# Nanobody substitutions against PRTRC system protein C

How does one binder suit a surface that is part oily and part charged? The site considered here, on PRTRC system protein C from Azohydromonas, combines loops rich in aromatic and aliphatic side chains with a helical stretch carrying a histidine and neighbouring glutamates. Nonpolar groups benefit from being covered, but carboxylates are costly to strip of water unless they get a polar partner in return.

Target sequence: MAIEVKPIQRRFFYNGVQLADFPGLDAKGVRDMHAEEISELASAEVVYGEITDGVQEITFRRAVETKG

Starting nanobody, 125 residues: QVQLVESGGGLVQAGGSLRLACIASGRDLRLALVAWFRQAPGKEREFVAAISWFGGETYYGESVKGRFTISRDNAKNTVYLQMNRLKPEDTAVYFCAAVRAGYLEPENENLYKFWGQGTQVTVSS

All structures and binding outcomes here come from computation, and none has been measured. Numbering runs sequentially along each chain rather than following an antibody scheme. A script chooses the substitutions, always in the nanobody, and each mutant is compared with the parent, meaning the best design so far. The first parent has no reliably modelled position on the target.

1. Q: Phe54 in CDR2 and Glu105 in CDR3 begin without dependable contacts. Which way does predicted binding move with Phe54→Leu/Glu105→Ile? A: Upward, and this mutant becomes the parent. Leu54 rests against the target's Pro23, and Ile105 grazes its Val17. Trading a carboxylate for a hydrocarbon plausibly suits that nonpolar loop, though either substitution could be responsible.

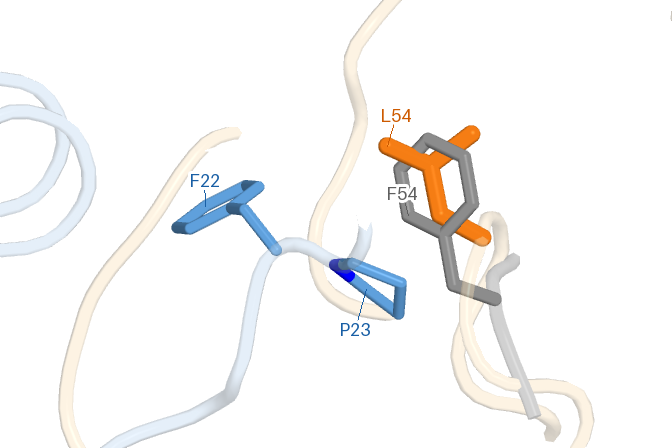
Phe54→Leu beside Phe22 and Pro23, with the old side chain gray, the new one orange and target residues blue. These views use one predicted model apiece and draw its polar contacts as dashes; some don't hold up in repeat predictions, and the text doesn't count them.

2. Q: Leu31 in CDR1 has no consistent contact, while Arg100 in CDR3 brushes the target's Phe22, Met33 and Glu36. Does Leu31→Glu/Arg100→His compromise predicted binding? A: Yes, severely, and the complex becomes uncertain. Removing a positive charge and adding a negative one probably works against an acidic site.

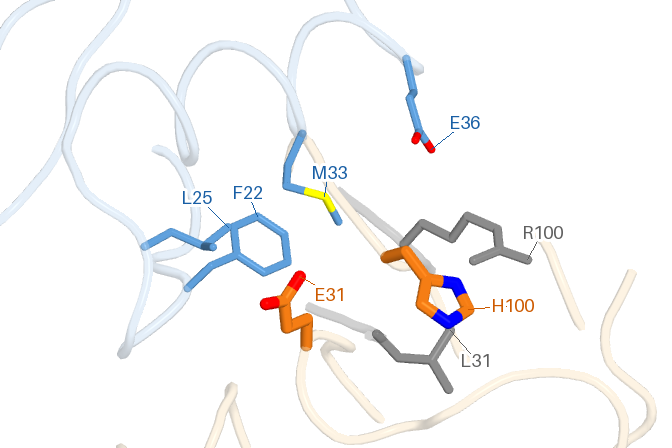
Leu31→Glu/Arg100→His overlaid on the parent's pose, near target Phe22, Leu25, Met33 and Glu36.

3. Q: Ser52 in CDR2 makes no lasting contact, and Ala101 in CDR3 lies against the target's Phe22 and His34. Would swapping the parent for Ser52→Ile/Ala101→Gly improve our hit in the predictions? A: Yes, greatly, so both are carried forward. Ile52 meets the target's Ala20, and Gly101 skims its His34 and Glu37. The nanobody's Val99, Tyr103 and Ile105 now settle against target Glu37, Tyr14 and Val17, respectively. Lost are its Gly102 backbone hydrogen bond to Ala20 and its Tyr103 contact with Leu19. Dropping a methyl may let CDR3 reseat, but Ile52 could also explain the gain.

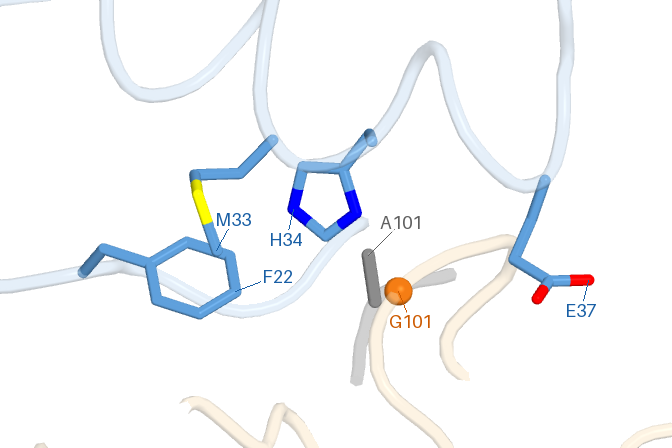
Ala101→Gly among target Phe22, Met33, His34 and Glu37.

4. Q: In CDR3, Val99 leans on the target's Glu37 and Arg100 on its Glu36. Is Val99→Leu/Arg100→Ser predicted to bind more or less avidly than the parent? A: Much less avidly, with no trustworthy binding arrangement. Serine has neither arginine's reach nor its charge, a likely handicap beside glutamate, although Leu99 may contribute.

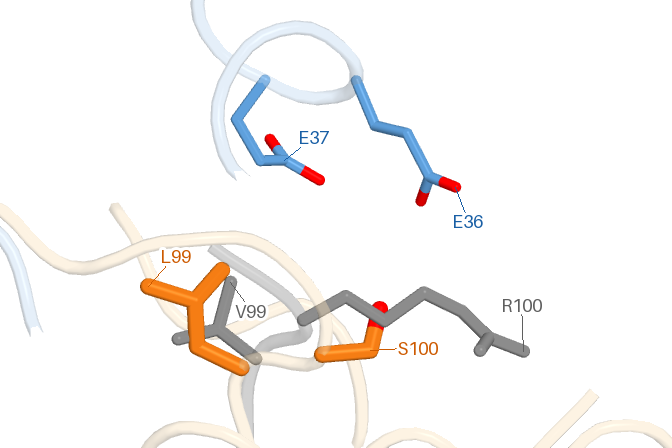
Val99→Leu/Arg100→Ser overlaid on the parent's pose, beside target Glu36 and Glu37.

5. Q: Asp28 in CDR1 has no regular partner, and Ile52 sits against the target's Ala20. Does Asp28→Thr/Ile52→Leu give the target a stronger predicted partner? A: Yes, a stronger one, which becomes the parent. Thr28 stays off the target and Leu52 only grazes Ala20, but the nanobody's Arg30 now contacts target Phe22, and its Arg100 forms a salt bridge with Glu36. The benefit looks indirect, perhaps from shedding a negative charge or shifting the loops.

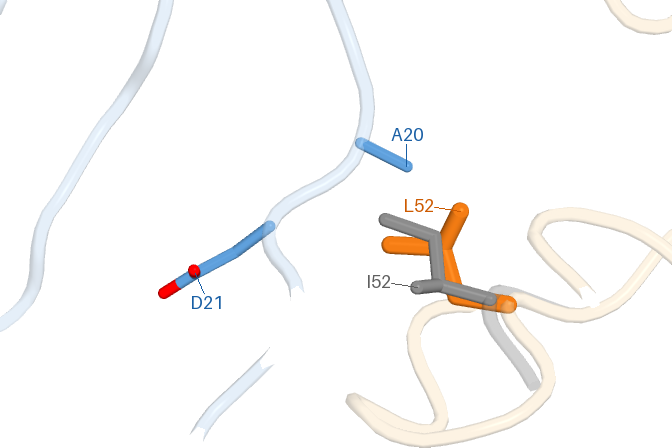
Ile52→Leu beside target Ala20 and Asp21.

6. Q: Neither Leu29 in CDR1 nor Asn108 in CDR3 holds a contact with the target. Where does Leu29→Ser/Asn108→Asp take predicted binding? A: Downward. The new residues make no lasting contact either, yet the nanobody's Arg30 leaves the target's Phe22. Leu29 may help shape CDR1 so that its neighbour can reach, or the added acid may be unwelcome.

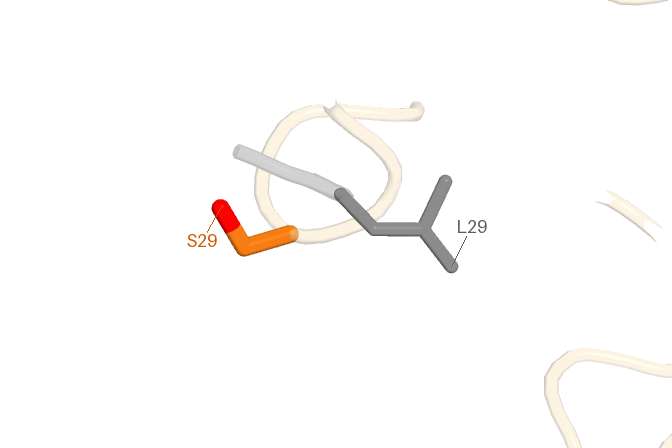
Leu29→Ser, with no target residue close enough to draw.

7. Q: Leu33 in CDR1 and Asn110 in CDR3 also lack consistent target contacts. Is predicted binding compromised by Leu33→Gly/Asn110→Asp? A: Yes, badly, and the nanobody can no longer be placed reliably. Direct contacts do not explain this. Glycine might remove internal support for the loops, and aspartate again adds negative charge.

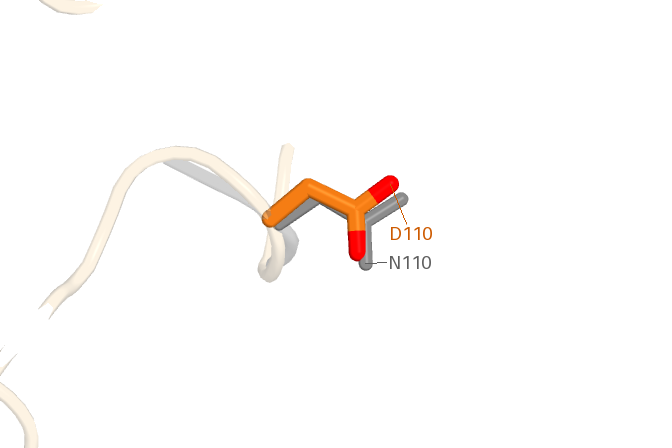
Asn110→Asp overlaid on the parent's pose, with no target residue close enough to draw.

8. Q: Val99 rests on the target's Glu37, while Asn108 has no stable partner. Would Val99→Lys/Asn108→Asp be a predicted improvement on our hit? A: No, it is a lateral change, and the parent stays. Neither new residue keeps a target contact. The nanobody's Arg30 and Arg100 gain salt bridges to target Glu36 and Glu37, respectively, but Arg30 leaves Phe22 and the nanobody's Lys113 loses its close fit against Glu37. Gains and losses seem to cancel. Since mutant 6 also carries Asp108, either Ser29 is the problem there or Lys99 compensates here.

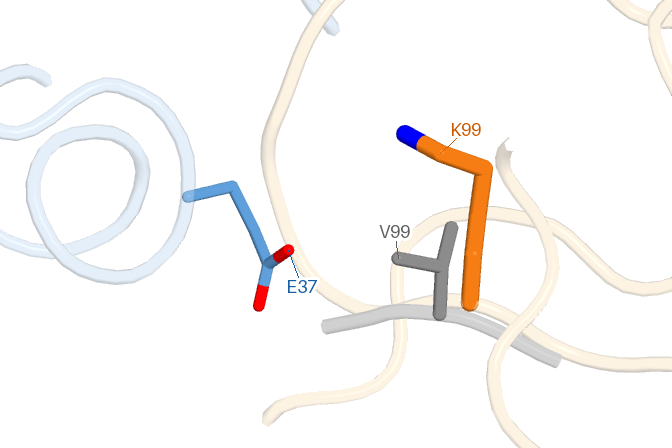
Val99→Lys beside target Glu37.

9. Q: Gly101 lightly touches the target's His34 and Glu37, and Ile105 covers its Val17. Should we expect Gly101→Asn/Ile105→Val to bind more or less avidly? A: Far less avidly, and no convincing complex emerges. Asparagine may crowd the spot where CDR3 approaches the helix, while the shorter valine may cover Val17 less well.

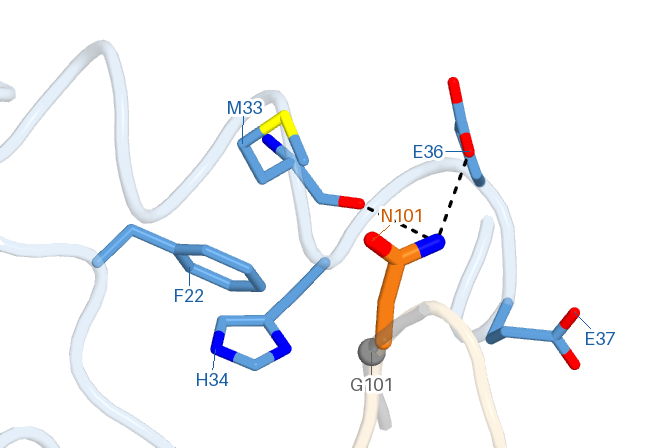
Gly101→Asn among target Phe22, Met33, His34, Glu36 and Glu37.

10. Q: Ala32 in CDR1 contacts the target's Phe22, and Tyr103 in CDR3 nestles among its Tyr14, Val17 and Ile38. Is Ala32→Ser/Tyr103→Trp a stronger predicted partner? A: No, a much weaker one, whose placement is doubtful. Tryptophan's double ring could be too large for that patch, and serine brings a polar hydroxyl to a phenyl ring. Either could account for the loss.

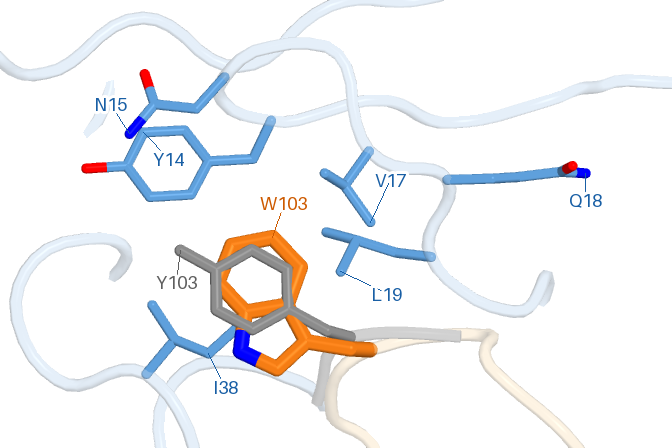
Tyr103→Trp among target Tyr14, Val17, Leu19 and Ile38.

11. Q: Gly101 skims the target's helix, and Tyr103 lies against its Tyr14, Val17 and Ile38. In which direction does Gly101→His/Tyr103→Gln send predicted binding? A: Steeply downward, leaving no dependable model of the complex. Histidine adds bulk where there may be little room, and glutamine offers a polar amide to a patch that probably prefers a ring.

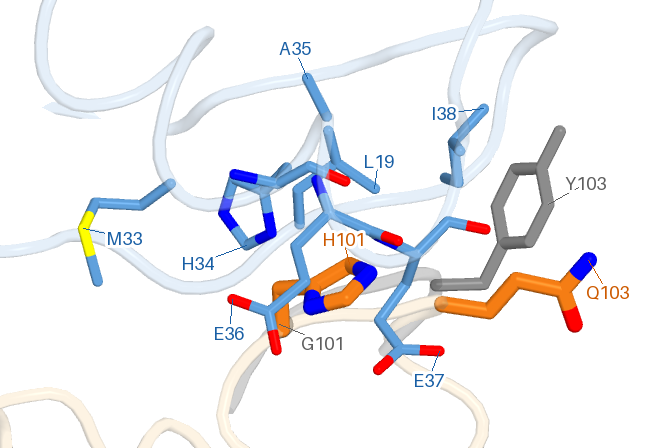
Gly101→His/Tyr103→Gln overlaid on the parent's pose, near target Leu19, His34, Glu37 and Ile38.

12. Q: With Gly101 next to the target's His34 and Glu37, and Ile105 on its Val17, does Gly101→Pro/Ile105→Leu compromise modelled binding? A: Yes, heavily, and the binding mode is unresolved. Proline restricts the backbone, and leucine branches differently from isoleucine. Asparagine, histidine and proline at 101 all accompany large losses, suggesting a need for smallness or flexibility, though each comes with a second substitution.

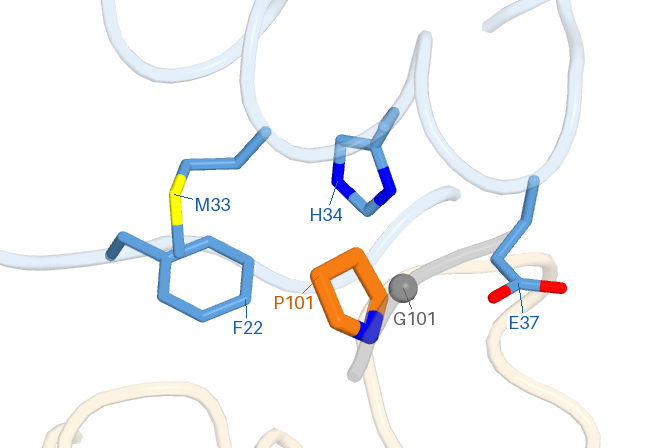
Gly101→Pro among target Phe22, Met33, His34 and Glu37.

13. Q: Leu54 lies across the target's Phe22 and Pro23, and Val99 against its Glu37. Would switching to Leu54→Phe/Val99→Glu improve our hit's predicted binding? A: No, it is a major setback. Phe54 keeps the same partners, but Glu99 holds none. The nanobody's Arg30 trades target Phe22 for a salt bridge with Glu36, and its Lys113 fits less closely against Glu37. Mutant 8 shows similar shifts without a penalty, so repulsion between Glu99 and Glu37 is a reasonable suspect, though Phe54 is not cleared.

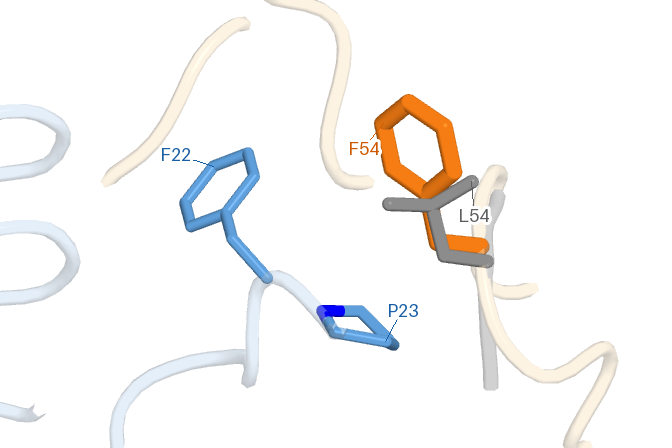
Leu54→Phe beside target Phe22 and Pro23.

14. Q: Val99 contacts the target's Glu37, and the backbone of Gly102 in CDR3 hydrogen-bonds to its His34. Is Val99→Ser/Gly102→Val modelled as a more or less avid binder? A: Far less avid, without a credible docked structure. A branched side chain at 102 could push the backbone away from His34, and serine at 99 gives up nonpolar surface.

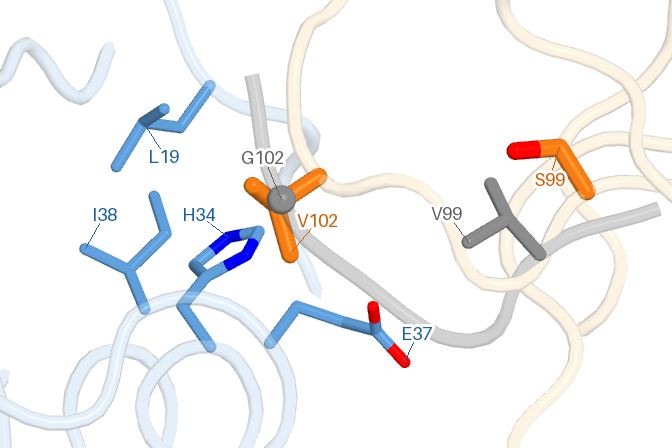
Val99→Ser/Gly102→Val near target Leu19, His34, Glu37 and Ile38.

15. Q: Tyr103 and Ile105 share the target's Val17, with Tyr103 also reaching its Tyr14 and Ile38. Does Tyr103→Phe/Ile105→Tyr make a stronger predicted partner? A: No, a far weaker one, and its position becomes uncertain. Position 103 loses only a hydroxyl, whereas 105 gains a whole ring that may not fit beside Val17. This pair alone cannot separate the effects.

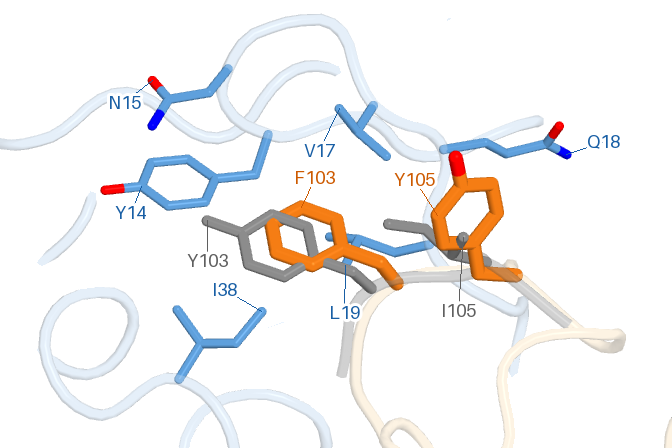
Tyr103→Phe/Ile105→Tyr near target Tyr14, Val17, Leu19 and Ile38.

16. Q: Leu31 brushes the target's Phe22, and Tyr103 sits among its Tyr14, Val17 and Ile38. Which way does predicted binding go with Leu31→Phe/Tyr103→Phe? A: Downward. Phe31 still just brushes Phe22, while Phe103 keeps the tyrosine's partners and adds target Leu19, so the contacts do not explain the decline. The complex does persist with Phe103, which points toward Tyr105 as the larger problem in mutant 15.

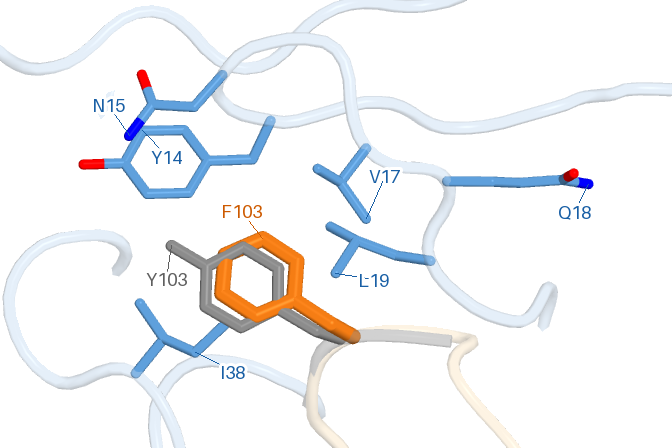
Tyr103→Phe among target Tyr14, Val17, Leu19 and Ile38.

17. Q: Leu54 covers the target's Phe22 and Pro23, and Gly102 makes a backbone hydrogen bond to its His34. Does predicted binding suffer with Leu54→Tyr/Gly102→Tyr? A: Yes, greatly, and no reliable complex remains. As with valine, a side chain at 102 probably obstructs the close backbone approach, although Tyr54 could share the blame.

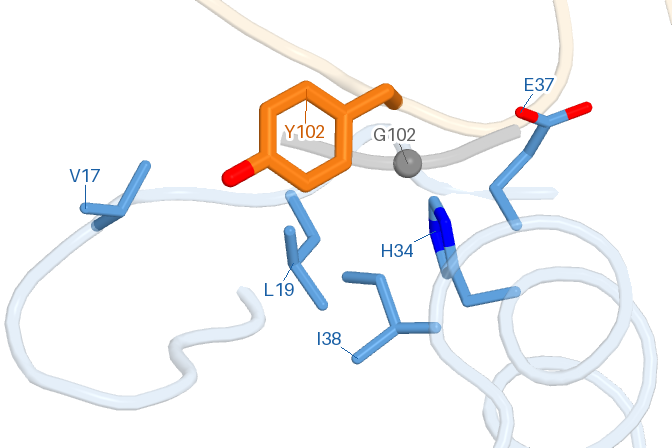
Gly102→Tyr among target Val17, Leu19, His34, Glu37 and Ile38.

18. Q: In CDR3, Arg100 forms a salt bridge with the target's Glu36, and Lys113 both rests against and ion-pairs with its Glu37. Would Arg100→Asn/Lys113→Tyr improve our hit, by prediction? A: No, it is a large setback, with no well-defined binding mode. Neutral side chains cannot make those ion pairs, the likeliest reason for the loss.

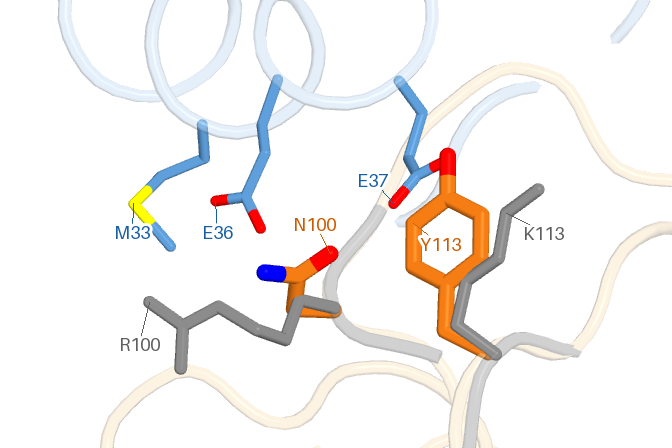
Arg100→Asn/Lys113→Tyr overlaid on the parent's pose, near target Met33, Glu36 and Glu37.

The best design overall is mutant 5, which differs from the start by Asp28→Thr/Ser52→Leu/Phe54→Leu/Ala101→Gly/Glu105→Ile. It is predicted to bind far better than the starting nanobody, and its interface is modelled with confidence.

Final sequence: QVQLVESGGGLVQAGGSLRLACIASGRTLRLALVAWFRQAPGKEREFVAAILWLGGETYYGESVKGRFTISRDNAKNTVYLQMNRLKPEDTAVYFCAAVRGGYLIPENENLYKFWGQGTQVTVSS

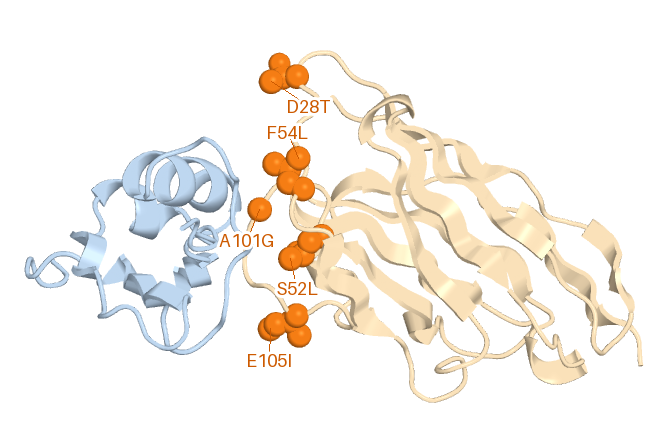
The final complex, with the target pale blue, the nanobody pale orange and side chains that differ from the start as orange spheres.

So what does this target want? Because the substitutions come in pairs, preferences at single positions remain inferences. On the target's loops, the predictions favor nonpolar side chains of well-matched size: nanobody Tyr103 against Tyr14, Val17 and Ile38, Ile105 on Val17, and Leu54 across Phe22 and Pro23. The nanobody's Ala32 and Arg30 also cover Phe22, with Arg30 extending to Met33. Its Leu104, never varied, lies along target Gln18 and Leu19 and hydrogen-bonds to Gln18, backbone to backbone.

At the helix, the predictions favor positive charge and a close backbone approach. The nanobody's Arg100 pairs with target Glu36, and its Lys113 with Glu37, which its Val99 also contacts. Glycines at 101 and 102 appear to let CDR3 draw near enough to hydrogen-bond with the target's His34.

The changes to avoid, by the same predictions, are side chains on those glycines, loss of the cations, an acid at 99, and bulkier rings at 103 or 105. Even the nanobody's Leu29 and Leu33, which hold no target contact, are best kept, since they may support the loops that do.